How does a small protein grip a surface that is both oily and charged? Our target, a bacterial cytotoxin, offers a strand whose backbone can accept a partner, and beside it a helix where aromatic and aliphatic side chains lie among lysines, an arginine and a glutamate. A binder has to cover the nonpolar parts without stranding the polar ones.

Here is the target: MISRNFIIPKSIQKKLKKFPKEIRAKFYWALGILLKNPSYPSLRHKKIESSEDLWEFSITMNYRAVYKLLNENTVLITNIGTHDIL

And here is our starting design, a minibinder of 91 residues: GEEEIDEDDIIFSSKREEQNLKIFIKYMAEIIADFVKEQRKKGKSAKEIKKGLRAKFKDFFKDLPPKIRRELLEILDKLADKILKEIEEAQ

Backbone model:
Amino acid sequence: MISRNFIIPKSIQKKLKKFPKEIRAKFYWALGILLKNPSYPSLRHKKIESSEDLWEFSITMNYRAVYKLLNENTVLITNIGTHDIL
Amino acid sequence: GEEEIDEDDIIFSSKREEQNLKIFIKYMAEIIADFVKEQRKKGKSAKEIKKGLRAKFKDFFKDLPPKIRRELLEILDKLADKILKEIEEAQ
């Protein structure tokens, strides 16, 4: 099984602290689901069509995260926010 | 070239499930502690607080498959017992 690592940079951690604590907890929960079952329906996991290497998934109905594929094993979280902002 | 990984970054790895769970549990504990402290100020009993937490988390995780949600609620209930005991002993 190929290992996959999601990197949550300090800047993203700071952004999460500005959101409700429930959203922060759900972000880490959603990451766990994404690692085990990337096709899980509530994730609405998809590639961003205007980009070669950006993907998104849902934390809740209103909050989403964006990540960049760095290589086959490593993923970088690049943004989080509400649907309206993203 | 790969992006530089900072020592302060959090890494969620498919090969470190226990560590991933610890990060999630840490943040759930903060939510529980806030709820317990507020409900105690309102005079709620431990039984009432646990019932309120379970309702809160059942709604919070309503989009999860029922089996997974049920297992998570059991973990969070045990965590709530521990936090309640710690807060009661601090007073």

The structures and outcomes we discuss are a model's predictions, unverified by experiment. Each step makes one or more substitutions in the best binder so far, which we call the reference.

## Step 1: The third helix

We begin with Leu72Phe. In the binder's third helix, Leu72 rests against the target's Trp29.

Predicted binding is reduced, so we keep the starting design. Phe72 finds no lasting contact, and the binder's Phe60 loses its backbone hydrogen bond to target Lys26. The larger ring may fit poorly among its present neighbours.

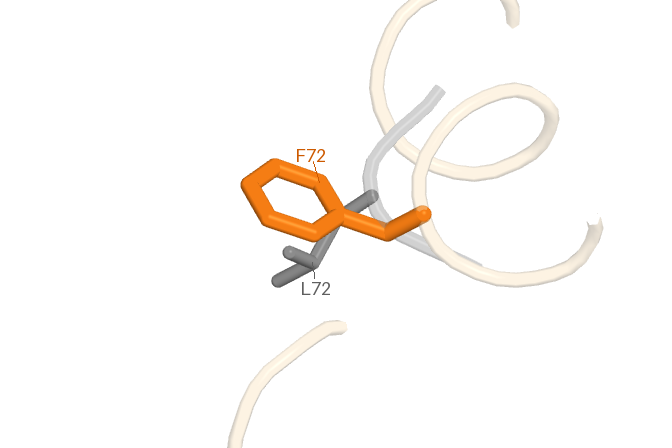
Leu72Phe, with the old binder overlaid on the new pose, the old side chain gray and the new one orange; target residues, blue in these close-ups, are too distant to appear here. These views use one predicted model apiece and draw its polar contacts as dashes; a bond that most other predictions lack is treated as absent in the text.

## Step 2: Reversing a charge

Asp63Lys changes a loop residue whose backbone hydrogen-bonds to the target's Tyr40.

Again, predicted binding is reduced. Lys63 keeps that bond and leans on Tyr40, but binder Phe60 shifts toward target Trp29, losing Glu22 and its bond to Lys26. Perhaps a positive charge is unwelcome near this lysine-rich surface.

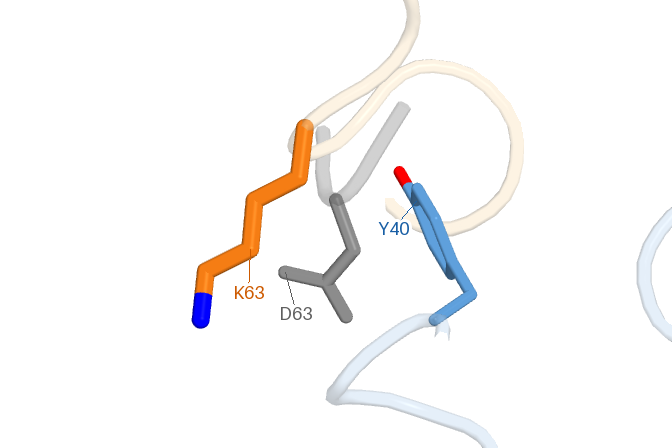
Asp63Lys beside target Tyr40, with the old binder overlaid on the new pose.

## Step 3: From ring to amide

Next comes Phe60Asn, in the second helix. Phe60 lies against the target's Glu22 and Lys26, and its backbone hydrogen-bonds to the lysine.

The substitution reduces predicted binding. The model cannot place this binder with confidence, so we have no contacts to interpret. A small amide presumably cannot cover the hydrocarbon stems of those side chains as a ring does.

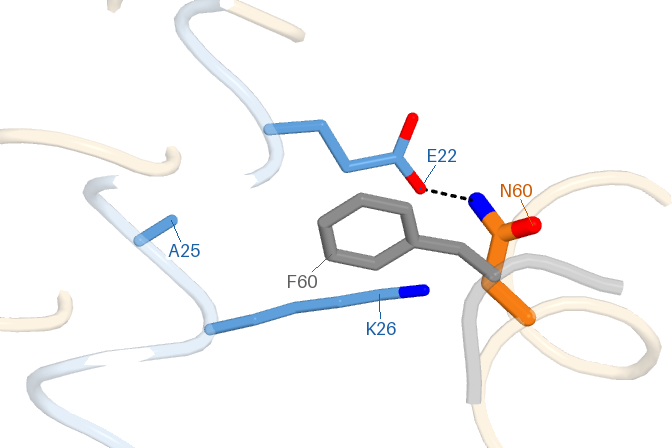
Phe60Asn with target Glu22, Ala25 and Lys26.

## Step 4: The first helix and both ends

Now take Glu2Leu + Tyr27Phe + Ile87Val. Tyr27, in the first helix, sits against the target's Arg24, Ala25 and Tyr28. Glu2 and Ile87, near the chain ends, have no regular partner on the target.

Predicted binding is improved, and all three enter the reference. Phe27 touches the same residues, while Leu2 and Val87 stay clear. Losing a hydroxyl could suit a partly buried site, but the contacts offer no explanation, and we cannot credit any one substitution.

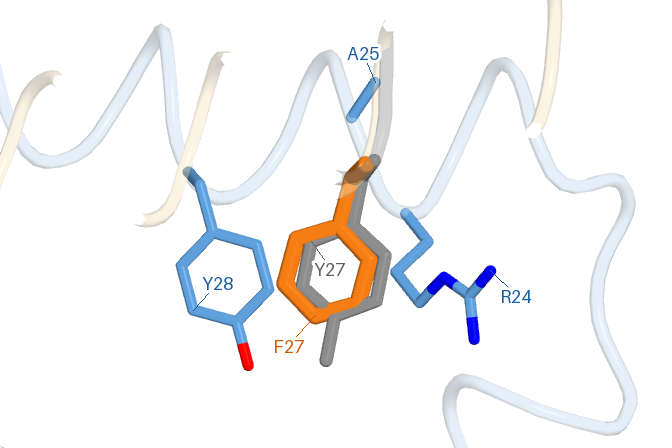
Tyr27Phe with target Arg24, Ala25 and Tyr28.

## Step 5: The opening loop

Ile5Ala trims a side chain in the binder's opening loop that touches target Ile7.

This improves predicted binding, and Ala5 joins the reference. It still reaches Ile7, and new contacts appear nearby: binder Leu2 with target Asn5, Glu4 with Leu70, and Ile11 with Ile7. The smaller residue probably lets the whole segment settle closer.

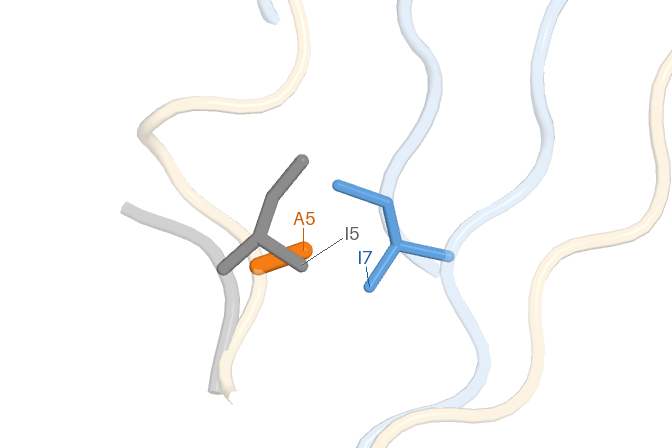
Ile5Ala beside target Ile7.

## Step 6: Just past the strand

Ser13Glu replaces the serine that follows the binder's strand and hydrogen-bonds to target Asn5.

Predicted binding is sharply reduced. Glu13 holds no partner, binder Ile11 loses target Ile7, and binder Lys15 loses target Ser3. Serine seems to supply a short-range bond that the longer, charged glutamate cannot reproduce.

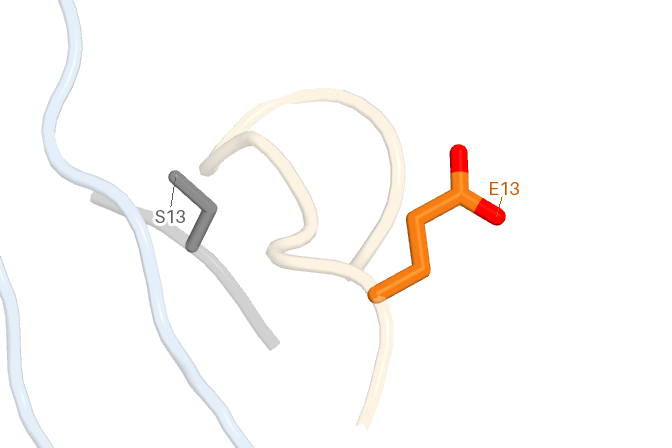
Ser13Glu, with the old binder overlaid on the new pose and no target residue near enough to draw.

## Step 7: Either side of the strand

Consider Asp8Asn + Lys15Arg, both in loops. Asp8 touches the target's Lys10 and bonds through its backbone to Gln13, while Lys15 touches target Ser3.

Predicted binding is essentially unchanged, and the reference stands. Arg15 adds a hydrogen bond to Ser3. Asn8 keeps the bond to Gln13 but leaves Lys10, and binder Asp9 loses its bond to that lysine's backbone. Gains and losses may simply cancel.

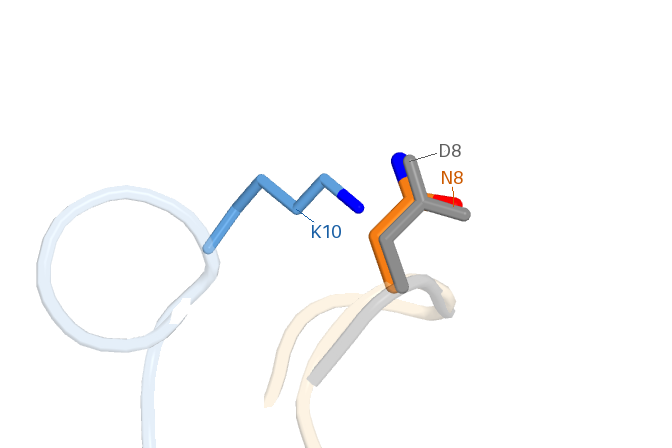
Asp8Asn beside target Lys10.

## Step 8: A proline in the loop

With Ser14Pro we change a loop residue that hydrogen-bonds to the backbone of target Arg4, including through its own backbone.

Predicted binding comes out improved, so we carry Pro14 forward. The hydrogen bonds disappear, as does binder Lys15's contact with target Ser3, but the proline nestles against the target's Ser3, Arg4 and Leu35. Nonpolar contact and a stiffer loop plausibly outweigh the lost bonds.

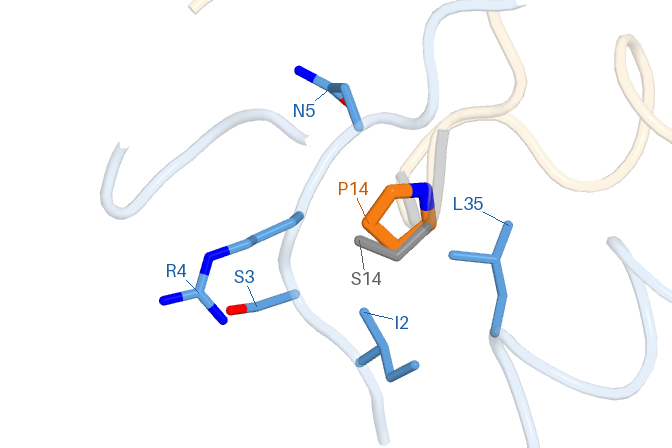
Ser14Pro with target Ile2, Ser3, Arg4, Asn5 and Leu35.

## Step 9: From ring to acid

Phe60Asp returns us to the ring that lies across the target's Glu22 and Lys26.

Here predicted binding is greatly reduced. Asp60 still touches Lys26, but brings its negative charge close to Glu22. Repulsion probably compounds the loss of nonpolar cover that we suspected with asparagine.

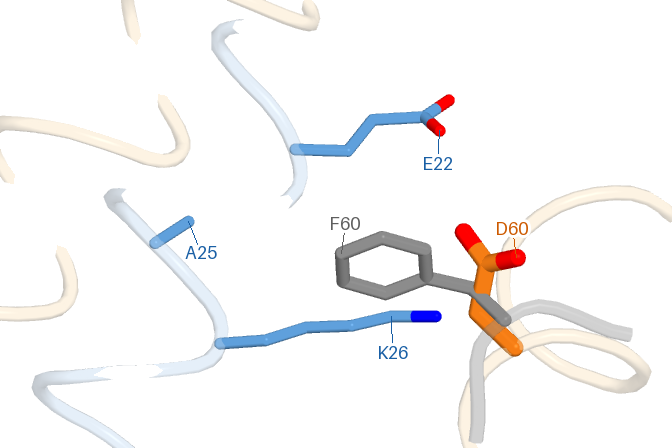
Phe60Asp with target Glu22, Ala25 and Lys26.

## Step 10: Near the amino terminus

Glu4Phe alters a loop residue that touches the target's Leu70 and hydrogen-bonds to its Asn71.

We see no real change in predicted binding, and Glu4 stays. Phe4 keeps the Leu70 contact without the hydrogen bond. A larger nonpolar surface may roughly repay that loss.

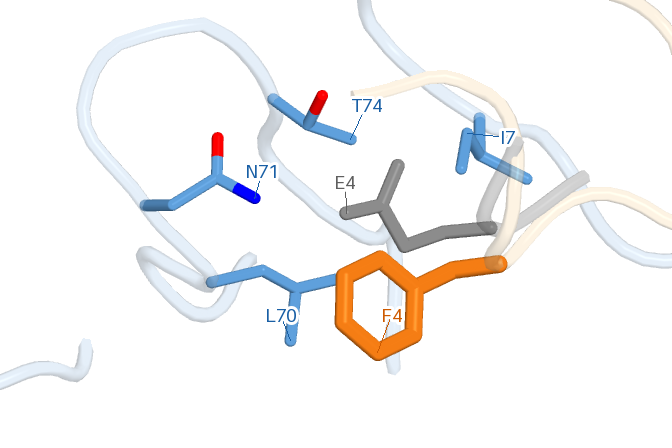
Glu4Phe with target Ile7, Leu70, Asn71 and Thr74.

## Step 11: The strand and second helix

Now we try Asp9Gln + Ile10Tyr + Phe60Tyr. Asp9 touches the target's Ile7 and Pro9. Ile10 pairs its backbone with target Ile8 and contacts Ile8, Gln13 and Tyr28. Phe60 still lies across target Glu22 and Lys26.

Together they reduce predicted binding by a wide margin. Gln9 loses Pro9, Tyr10 keeps the old contacts, and Tyr60 adds a hydrogen bond to the Glu22 backbone. Meanwhile, binder Gly1, Leu2 and Glu4 lose interactions with target Thr74, Asn5 and Asn71, respectively. The opening loop seems to loosen, though we cannot say which substitution is responsible.

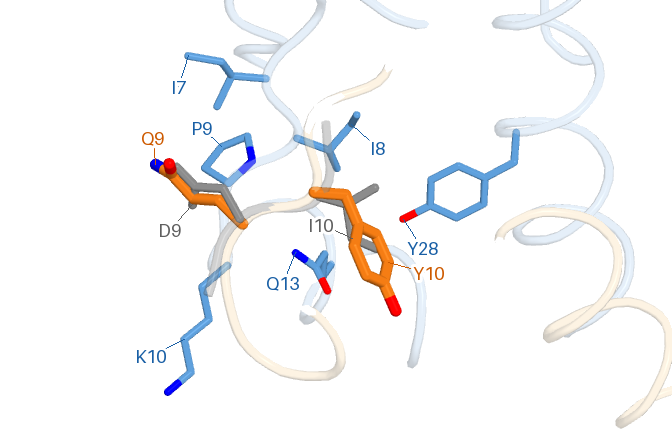
Ile10Tyr and Asp9Gln with target Ile7, Ile8, Pro9, Lys10, Gln13 and Tyr28.

## Step 12: Aromatic or aliphatic?

Phe27Leu exchanges the first-helix ring that meets the target's Arg24, Ala25 and Tyr28.

The result is reduced predicted binding. Leu27 touches the same residues, but binder Glu30 loses its salt bridge with Arg24, and binder Phe12 loses target Gly32. A broad, flat ring may support the surrounding contacts better than a branched chain.

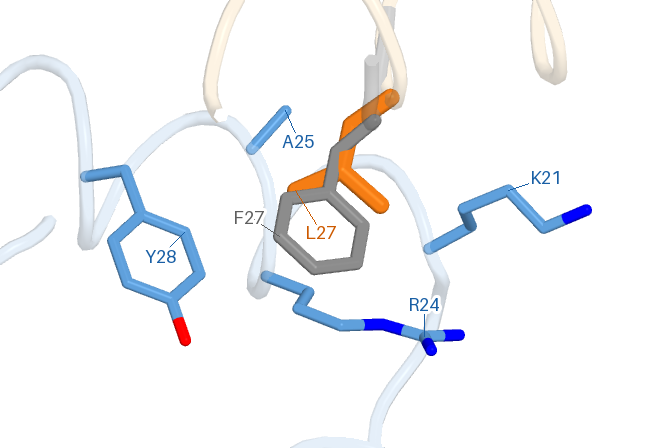
Phe27Leu with target Lys21, Arg24, Ala25 and Tyr28.

## Step 13: Around the tryptophan

In Leu64Gln + Leu72Phe, both original leucines touch target Trp29, one from a loop and one from the third helix.

Predicted binding is improved, and the pair enters the reference. Both new residues contact Trp29, and binder Phe60 now reaches target Ala25 and Trp29. Recall that Leu72Phe alone reduced predicted binding. Flexible Gln64 may make room for the ring, but it is never tested alone, and the reference has also changed since step 1.

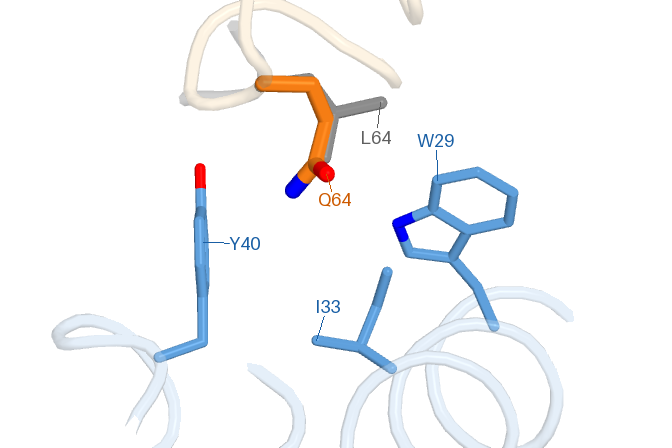
Leu64Gln with target Trp29, Ile33 and Tyr40.

## Step 14: Two loops and a ring

Next is Asp8Gly + Lys15Asp + Phe60Tyr. Asp8 touches target Lys10 and bonds to Gln13, Lys15 now has no steady partner, and Phe60 covers the target's Ala25, Lys26 and Trp29.

A large reduction in predicted binding follows. Gly8 keeps only the backbone bond, and Asp15 stays unengaged. Tyr60 bonds to the target's Glu22 backbone and leaves Ala25 and Trp29. Binder Phe12 loses target Ile8, although the opening loop gains contacts. Tyr60 is a suspect, since it also appears in step 11, but neither step isolates it.

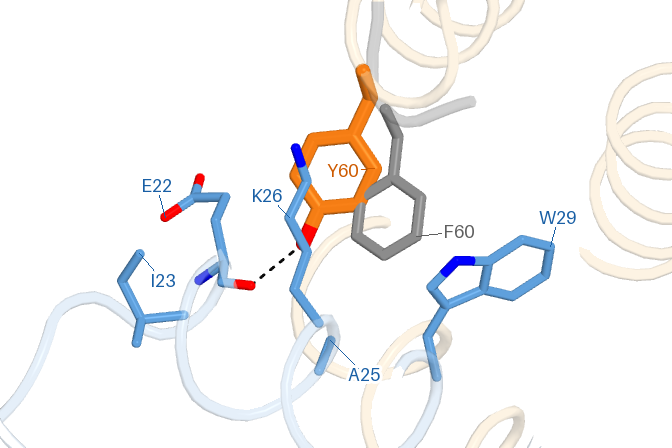
Phe60Tyr with target Glu22, Ile23, Ala25, Lys26 and Trp29.

## Step 15: The strand's phenylalanine

Asp8Gly + Phe12Met combines the same change beside target Lys10 and Gln13 with one in the strand. Phe12 pairs its backbone with target Phe6 and sits among Ile8, Tyr28, Leu31, Gly32 and Leu35.

Predicted binding is reduced. Met12 keeps the pairing but misses Ile8 and Gly32, and binder Phe24 loses Tyr28. Gly8 leaves Lys10, whose backbone regains a bond from binder Asp9. Methionine probably fills the pocket less completely, though the glycine may contribute.

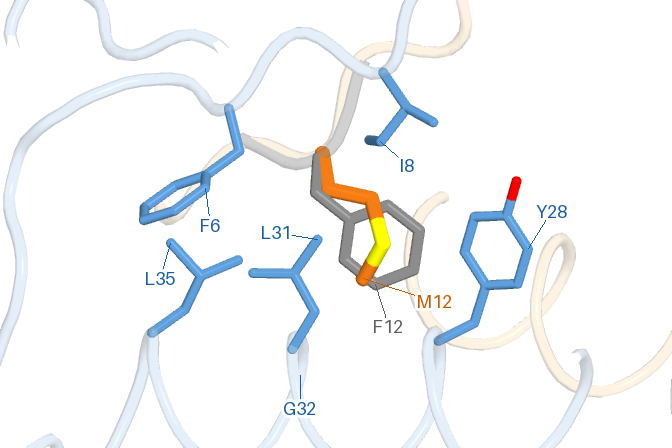
Phe12Met with target Phe6, Ile8, Tyr28, Leu31, Gly32 and Leu35.

## Step 16: The flanking loops

Take Glu4Gly + Pro14Leu + Lys15Asp. Glu4 hydrogen-bonds to target Asn71, Pro14 touches target Ser3 and Arg4, and Lys15 is free.

This combination reduces predicted binding. Leu14 restores the backbone bond to Arg4 and reaches target Leu35 and Lys36. Gly4 only grazes target Ile7 and Leu70, and Asp15 just brushes Arg4. In the strand, binder Ile11 and Phe12 lose target Ile7 and Ile8, respectively. More flexible loops might weaken the strand's grip, but the substitutions cannot be separated.

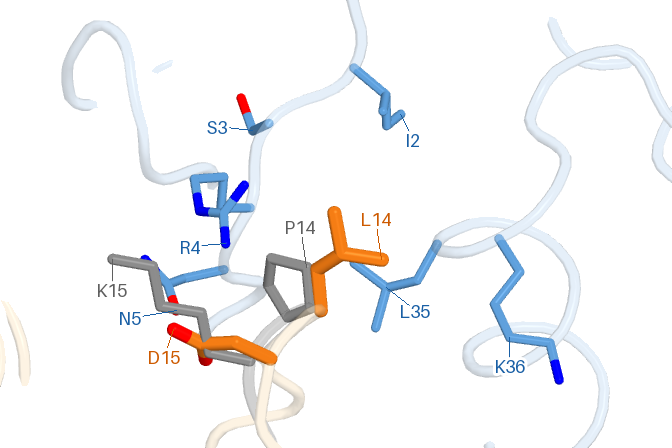
Pro14Leu and Lys15Asp with target Ile2, Ser3, Arg4, Asn5, Leu35 and Lys36.

## Step 17: One carbon shorter

Ile31Val shortens a first-helix residue lying against the target's Lys21 and Glu22.

Predicted binding is about the same, so Ile31 remains. Val31 keeps both contacts, and binder Asp63 gains a hydrogen bond to target Ser42. The extra carbon appears to matter little.

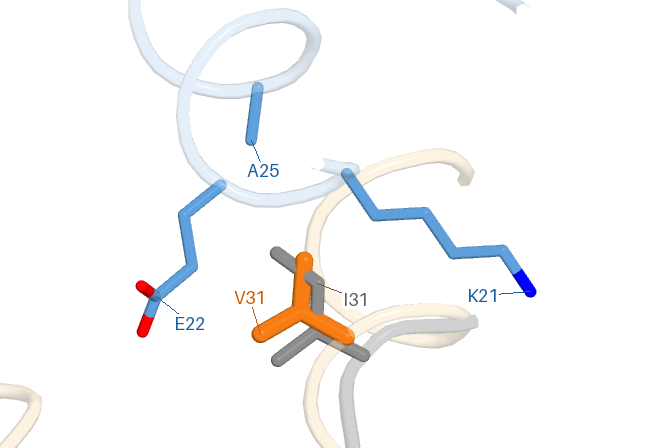
Ile31Val with target Lys21, Glu22 and Ala25.

## What the predictions favor

Our best design is the reference from step 13, carrying Glu2Leu + Ile5Ala + Ser14Pro + Tyr27Phe + Leu64Gln + Leu72Phe + Ile87Val. Its predicted binding is greatly improved over the start, and its interface is modelled with confidence.

Here is its sequence: GLEEADEDDIIFSPKREEQNLKIFIKFMAEIIADFVKEQRKKGKSAKEIKKGLRAKFKDFFKDQPPKIRREFLEILDKLADKILKEVEEAQ

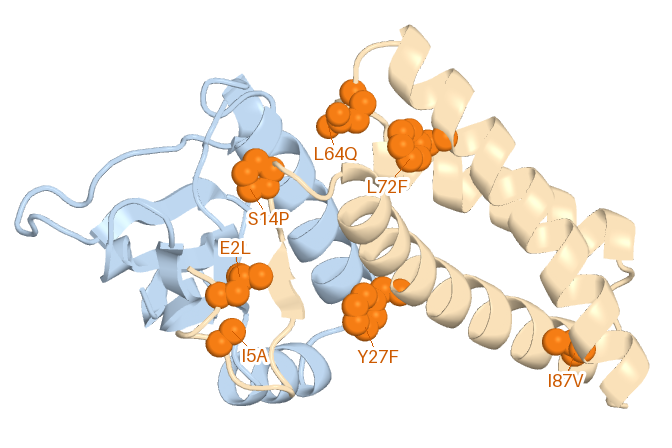
The final complex, with the target pale blue, the binder pale orange and side chains that differ from the start as orange spheres.

So what does this target want? Along its strand, the predictions favor backbone pairing from binder Ile10 and Phe12, with the ring filling the pocket by target Tyr28, Leu31 and Leu35. Around that strand, they favor a small residue at binder position 5, a serine at 13 to bond with target Asn5, and a proline at 14.

Along the target's helix, they favor aromatic cover: binder Phe27 against Arg24, Ala25 and Tyr28, and binder Phe24, Phe60 and Phe61 around Trp29, with Phe72 alongside Gln64. At the margins, the modelled binder's Glu17, Glu30 and Asp34 form salt bridges with target Lys36, Arg24 and Lys21. Binder positions 4 and 31 tolerate phenylalanine and valine, respectively.

The predictions argue against glutamate at binder position 13, leucine at 27, lysine at 63 and small polar residues at 60, especially an acid beside target Glu22. Tyrosine at 60 and methionine at 12 are doubtful, though tested only in combination. On this surface, an added hydrogen bond is no assurance of better predicted binding, and close nonpolar contact seems the more dependable guide.